# A minibinder on the strands of a bacterial isomerase-domain protein

The surface covered by this binder is a patch of β-strands with loops at its edges, where aromatic and aliphatic side chains lie among polar and charged ones. It belongs to a bacterial mannose-6-phosphate isomerase type II C-terminal domain-containing protein, and the sequence shown may be a single domain of it. All structures and binding outcomes here come from computation, not experiment.

Target sequence: MASHLHKTEIKPKPWGSEIWFAHTEKYAGKILEIKKGHRYSLQYHEKKHETQYIFSGKAKFTYGTDKDHLQEKILNQGDKIDIHPYTIHRLEALQDTLVFEVSTQELEDVIKLEDDYGRSGKGNNSKMDKKLSIKTNLTKKK

Starting minibinder, 80 residues: GLSREERIRDFAELFAEVMLEQIREELAEENGEDGEVSDEEVLEEVLEDLANSEFFRPYQEFKEAAVDVLPDVQRRMRAQ

In silico complex, binder last:
């Protein structure tokens, strides 16, 4: 990497990690590493429009506009899903999965309806994510 | 299954679509009056963003793929 001004920091998450490799005033790009058996929160965005592409791995994608009537779809390597504002969604890694994401710029725009790690609510909390990632990291999975 | 190169190209095309759309909107806002922007202006601005972006350094192959696909993606978006 270039000097620390390159700023493609790995952001720890209790389910794995994120890399924000682009974030301008208009668009963003992220890589999500989701460990087998983990999933990000059940969530939606008020403004952010995104596409998630399965670069490697396999995942179960849950989605819908009504929390009581969600659908599920298996996504394999090479599959993609376009996520519009207000679409409720969650992705569970059935294998270690790399998700490449491109979106509009609103990376803090998230409302978490359910979360396996106690993070439900509006927005992101980097300090909470870091603390939780240390706890899940303690499960040297063997 | 798709090769790694094919998957990089797939994502580069998705990223190119978002960059082209969002940069067109930005330039249209800057032009103000009628909001029209030429394809050439948009492409030039996106290429400049890619050339100057430190964000893409660890992912140089995505940058190279995006540069390669941009003109075709832009033409495809016009046809839609």
């Amino acid at each position: 990497m270039a000097s620390h001004l390159h700023k493609t920091e790995i952001k720890p998450k209790p389910w794995g990690s994120e890399i924000w490799f682009a974030h301008t005033e208009k668009y963003a790009g992220k890589i999500l590493e989701i460990k087998k058996g983990h999933r990000y929160s059940l969530q939606y965005h008020e403004k952010k429009h995104e596409t998630q592409y399965i670069f490697s791995g396999k995942a179960k994608f849950t989605y819908g506009t009504d929390k009581d009537h969600l659908q599920e779809k298996i996504l394999n390597q090479g599959d993609k899903i376009d996520i519009h504002p207000y679409t409720i969604h969650r992705l569970e890694a059935l294998q270690d999965t790399l998700v490449f994401e491109v979106s509009t710029q609103e990376l803090e725009d998230v409302i978490k309806l359910e979360d396996d790690y106690g993070r439900s609510g509006k927005g992101n909390n980097s300090k909470m994510d870091k603390k939780l990632s240390i706890k899940t990291n303690l499960t040297k999975k063997k | 299954g798709l090769s790694r190169e094919e998957r990089i190209r797939d994502f580069a095309e998705l990223f190119a679509e978002v960059m082209l759309e969002q940069i067109r909107e930005e330039l249209a806002e800057e032009n103000g009056e009628d909001g029209e922007v030429s394809d050439e202006e948009v492409l030039e601005e996106v290429l400049e963003d890619l050339a100057n972006s430190e964000f893409f350094r660890p992912y140089q192959e995505f940058k190279e793929a995006a540069v390669d696909v941009l003109p075709d993606v832009q033409r495809r978006m016009r046809a839609q």

The binder lays its first helix across the strands, from target Gln77 at one end to target Lys26 and Tyr27 at the other. The loop after its second helix and the start of its third cover the neighboring surface around target Ile19, Phe21 and Phe100. Each mutant is made from, and compared with, the working design, meaning the best design so far. Initially this is the starting sequence.

## The first helix and the aromatic loop

Against the target, Phe11Tyr makes for a far worse predicted binder. Binder Phe11, on the first helix, nestles among target Phe21, Tyr53, Phe100, Glu101 and Val102, whereas the mutant cannot be placed reliably. Tyrosine adds only a hydroxyl, so this largely nonpolar pocket probably lacks either room or a hydrogen-bond partner for it.

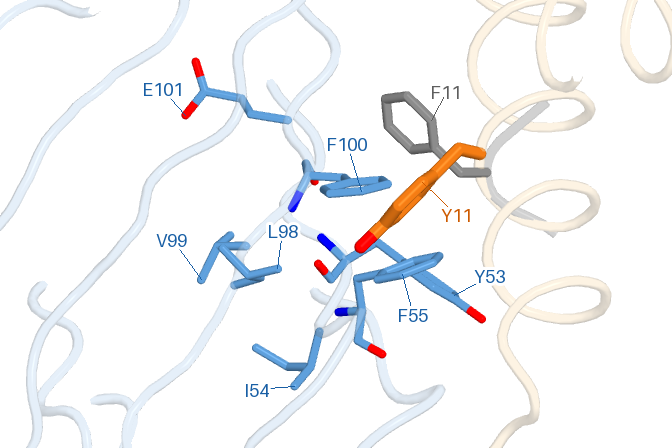
Phe11Tyr laid onto the working design's pose near target Tyr53, Phe100 and Glu101, with the old side chain gray, the new one orange and target residues blue. These views use one predicted model apiece and draw its polar contacts as dashes; the text counts only contacts that most of the models share.

For Gln22Asn with Glu26Ser, the prediction is reduced binding. Both original residues reach from the first helix to target Lys26. The shorter side chains still touch it, and binder Asn22 also meets target Tyr27, but the distant backbone hydrogen bond from binder Leu2 to target Gln77 disappears. Removing a negative charge beside a lysine may contribute, although the two replacements cannot be judged separately.

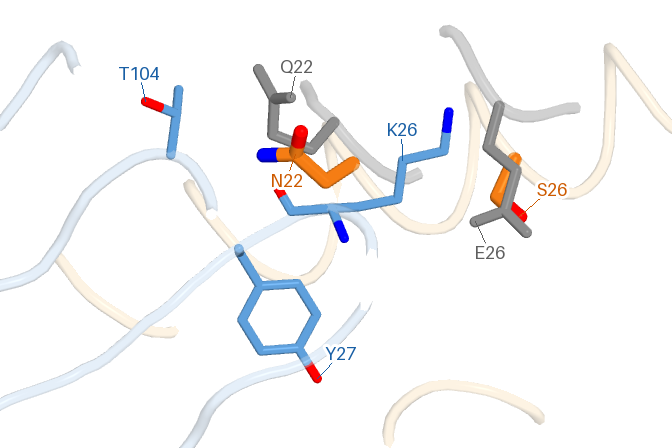
Gln22Asn and Glu26Ser beside target Lys26, Tyr27 and Thr104.

The Tyr59Asp mutant is compared with the working design, and its predicted binding is judged far worse. From the binder's loop, Tyr59 covers target Ile19, Phe21 and Ile31; with aspartate, no dependable bound arrangement emerges. A short, charged side chain would cover these hydrophobic residues poorly and be costly to withdraw from water.

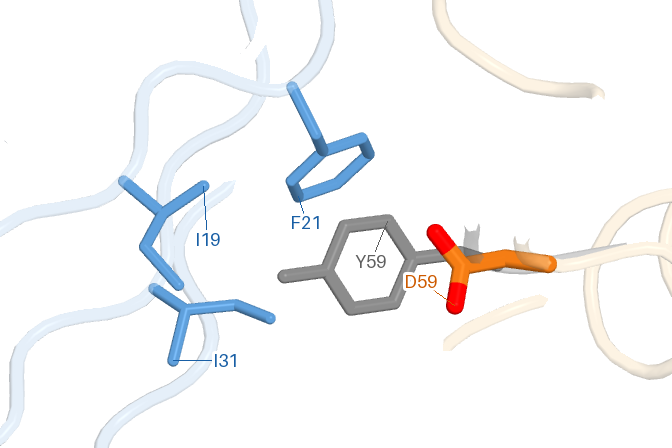
Tyr59Asp laid onto the working design's pose, with target Ile19, Phe21 and Ile31.

With Arg7Gln and Phe56Leu together, modelled engagement of the target wanes sharply. Binder Arg7, early in the first helix, lies against target Tyr53, Phe55 and Gln77 and hydrogen-bonds to the backbone of target Phe55. Binder Phe56, in the loop, touches target Phe21. The mutant's position is uncertain, and losing either the arginine's reach or the aromatic ring could be responsible.

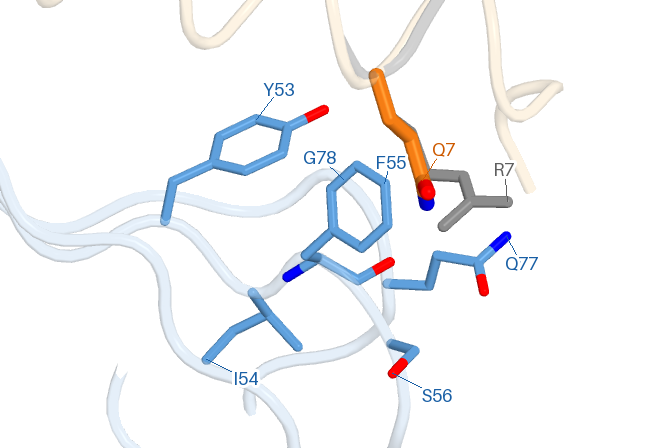
Arg7Gln laid onto the working design's pose, with target Tyr53, Phe55 and Gln77.

In brief, the prediction for Asp10Trp with Phe11Val is far worse binding. Binder Asp10 rests against target Tyr53 and hydrogen-bonds to it, but the mutant has no convincing fit. Tryptophan puts bulk in place of that small acceptor, while valine probably underfills the pocket of binder Phe11. Either change could disrupt this turn of the helix.

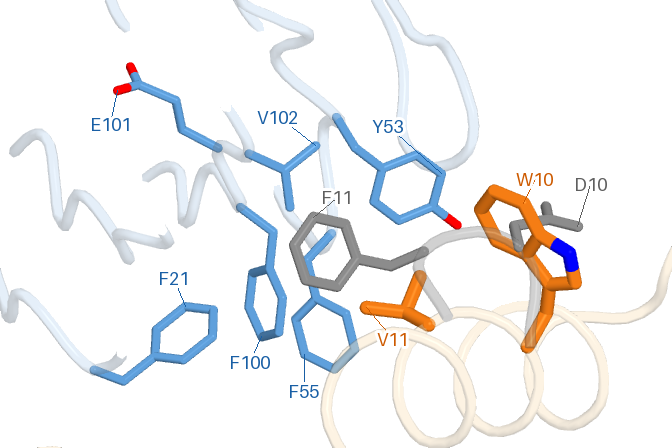
Asp10Trp and Phe11Val among target Phe21, Tyr53, Phe100 and Val102.

The computed effect of Arg7Leu with Asp49Glu is greatly reduced engagement relative to the working design. Binder Asp49, on the second helix, only grazes target Tyr27, whereas leucine cannot make the side-chain hydrogen bond of an arginine. Suspicion therefore falls on binder position 7, but the mutant is not placed well enough to confirm this.

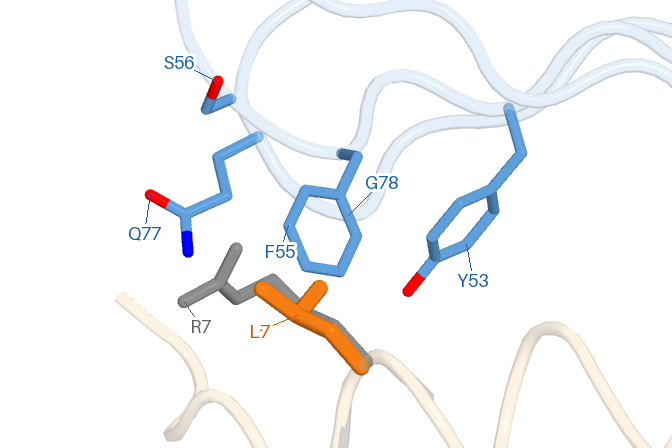
Arg7Leu beside target Tyr53, Phe55 and Gln77.

## The nonpolar face of the first helix

Against the target, Ile23Leu is expected to make a far worse binder. Binder Ile23 leans on target Tyr27, and its isomer leaves the complex poorly defined. The two side chains differ in branching, so shape may matter, but this contact alone does not explain so large a loss.

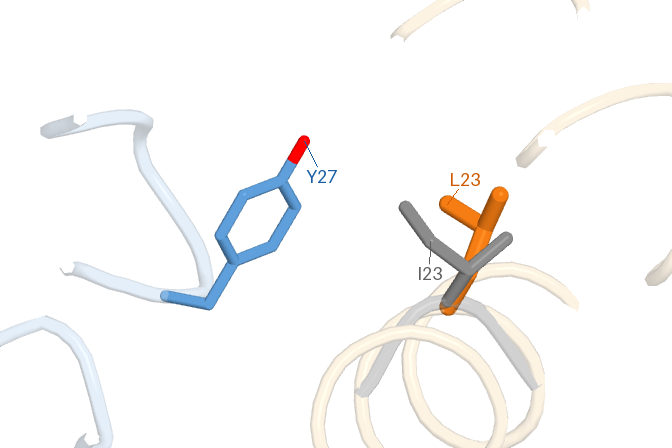
Ile23Leu laid onto the working design's pose, next to target Tyr27.

For Val18Ile, the prediction is essentially unchanged binding. Binder Val18 touches target Val102, while the larger isoleucine touches target Ser103 instead. Elsewhere, binder Phe62 gains contact with target Phe21, and binder Leu2 loses its hydrogen bond to target Gln77. These exchanges appear to cancel, and the replacement is not kept.

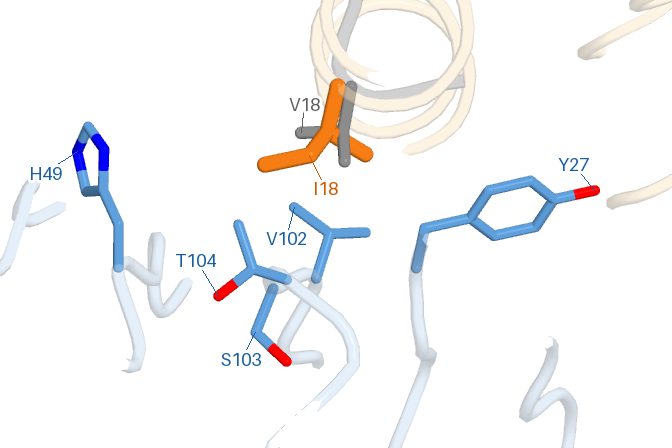
Val18Ile near target Val102, Ser103 and Thr104.

The mutant combining Phe11Tyr and Glu26Asp is set against the working design, and its computed binding is judged far worse. Aspartate keeps the negative charge near target Lys26 on a shorter side chain, but there is no trustworthy model of its contacts. Phe11Tyr alone already causes a large predicted loss, so this pair says little about binder position 26.

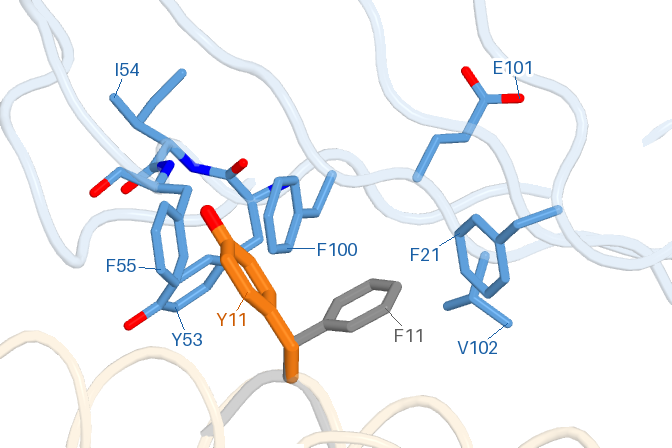
Phe11Tyr laid onto the working design's pose, with target Phe21, Tyr53, Phe100 and Val102.

With Leu14Phe and Glu54Gln, predicted engagement falls steeply. Binder Leu14 fits against target Thr51, Tyr53 and Lys80, while binder Glu54, in the loop, merely brushes target His6. The mutant finds no clear seat. A rigid ring may crowd the space that leucine fills, though the loss of charge in the loop could also contribute.

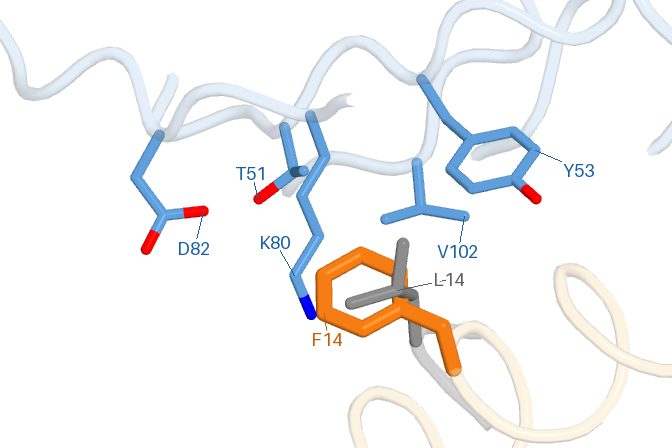
Leu14Phe among target Thr51, Tyr53 and Lys80.

## The rings around target Phe21 and Phe100

In a word, the prediction for Tyr59Leu with Phe62Glu is worse. Binder Tyr59 covers target Ile19, Phe21 and Ile31, and binder Phe62, on the third helix, meets target Phe100; where their replacements sit is uncertain. Exchanging two rings for a smaller side chain and a charge plausibly leaves this hydrophobic surface less well covered.

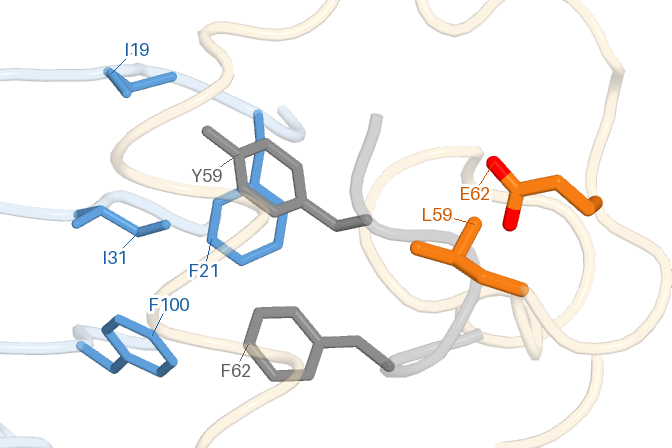
Tyr59Leu and Phe62Glu laid onto the working design's pose, with target Ile19, Phe21, Ile31 and Phe100.

The modelled effect of Phe15Tyr is much weaker engagement than the working design's. Binder Phe15 projects from the first helix between target Phe21, Tyr27 and Val102, and the tyrosine version has no reliable placement. As at binder position 11, the likely difficulty is fitting a hydroxyl into snug, nonpolar surroundings.

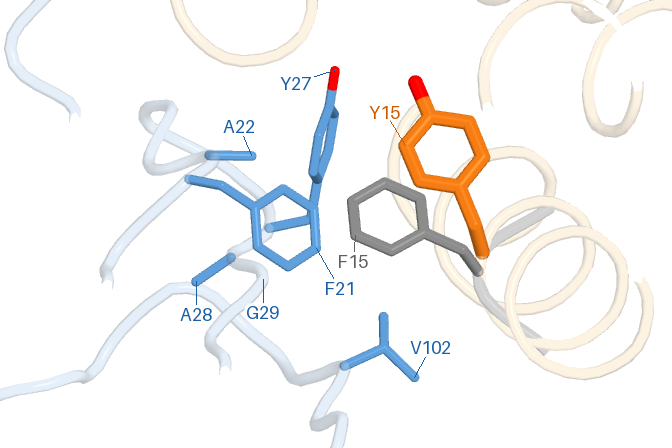
Phe15Tyr laid onto the working design's pose, with target Phe21, Tyr27 and Val102.

Against the target, Phe62Ser makes for a worse predicted binder. Serine gives up the ring's contact with target Phe100 and finds no lasting substitute, and the binder shifts. Binder Met19, Leu50 and Phe55 gain contacts with target Ser103, Phe21 and Ile31, respectively. Meanwhile binder Phe55 leaves target Phe21, and binder Tyr59 leaves target Ile19 and Ile31. The ring thus seems to help position the neighboring loop.

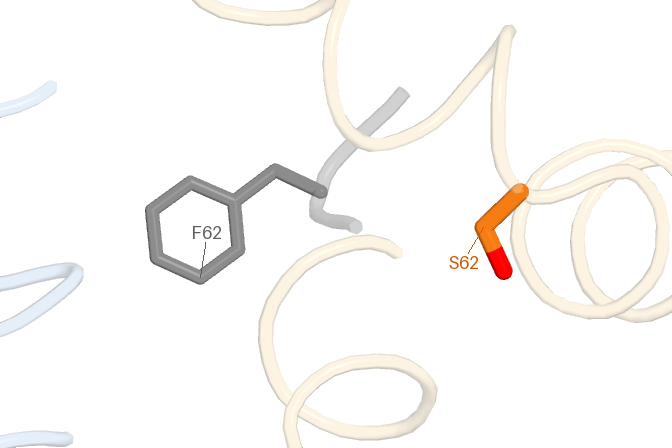
Phe62Ser, with the working design laid onto the mutant's pose and no target residue near enough to draw.

## The edges of the interface

For Arg7Asp, the prediction is greatly reduced binding. The mutant cannot be placed with confidence, and aspartate offers neither arginine's long reach over target Tyr53, Phe55 and Gln77 nor a side-chain donor for the backbone of target Phe55. This single replacement shows that the position matters by itself, consistent with the paired mutants carrying glutamine or leucine there.

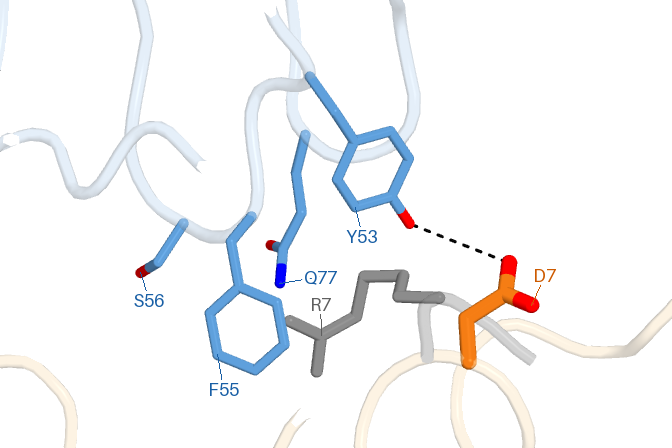
Arg7Asp beside target Tyr53, Phe55, Ser56 and Gln77.

The mutant carrying Leu2Ile and Val18Met is compared with the working design, still the starting sequence, and its predicted binding is judged better. Binder Ile2, in the N-terminal loop, retains the backbone hydrogen bond to target Gln77. Binder Met18 touches both target Val102 and Ser103, whereas valine reaches only the former and isoleucine only the latter. Methionine's length and flexibility offer a plausible explanation, but neither replacement is tested alone. Both enter the working design.

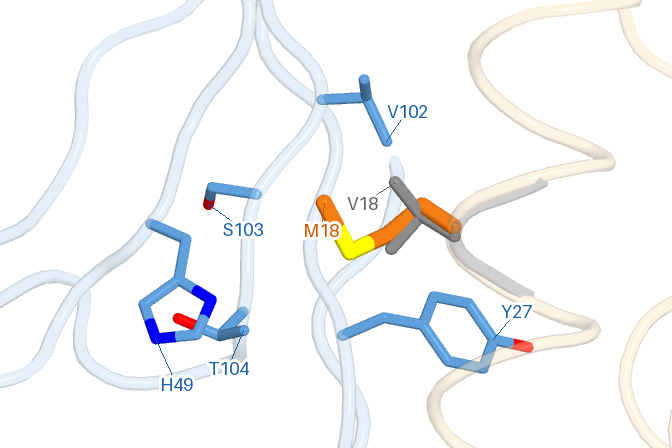
Val18Met near target Tyr27, Val102 and Ser103.

With Gln60Pro added, predicted engagement of the target intensifies. Neither glutamine nor proline makes a persistent target contact from this site at the start of the binder's third helix. Nearby, binder Phe55 trades target Phe21 for Tyr27, binder Phe56 regains the contact with target Phe21 seen in the starting design, and binder Phe62 reaches target Phe55. Proline restricts the backbone and often suits a helix's first turn, so it may act by settling the surrounding rings. The replacement is kept.

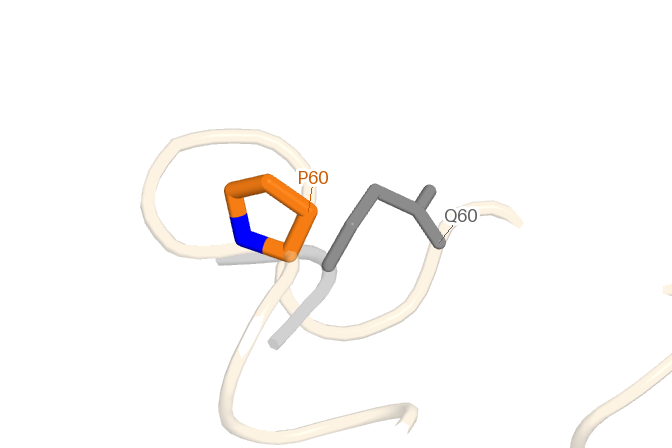
Gln60Pro, with no target residue near enough to draw.

## The interface as a whole

The best design carries Leu2Ile, Val18Met and Gln60Pro. It is predicted to bind far better than the starting sequence, and its interface is modelled with confidence.

Final sequence: GISREERIRDFAELFAEMMLEQIREELAEENGEDGEVSDEEVLEEVLEDLANSEFFRPYPEFKEAAVDVLPDVQRRMRAQ

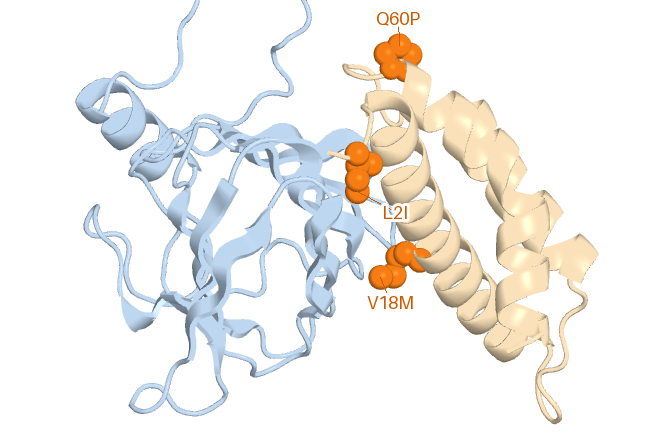
The whole final complex, with the target pale blue, the binder pale orange and the side chains that differ from the start as orange spheres.

The predictions favor a first helix whose nonpolar face closely matches the target's strands. On the binder, this means phenylalanine at positions 11 and 15, isoleucine at 23 and probably leucine at 14. Arginine is favored at 7, where it combines packing with a hydrogen bond. Paired replacements give weaker support for keeping binder Asp10 beside target Tyr53, and binder Gln22 and Glu26 beside target Lys26.

Alongside that helix, the predictions favor aromatic rings at binder positions 59 and 62, with proline at 60 between them. They also favor a long, flexible methionine at 18, at least together with isoleucine at 2. They disfavor added hydroxyls on the central phenylalanines, a shorter side chain at 7, altered branching at 23, and small polar or acidic residues in place of the rings that cover the target's hydrophobic strands.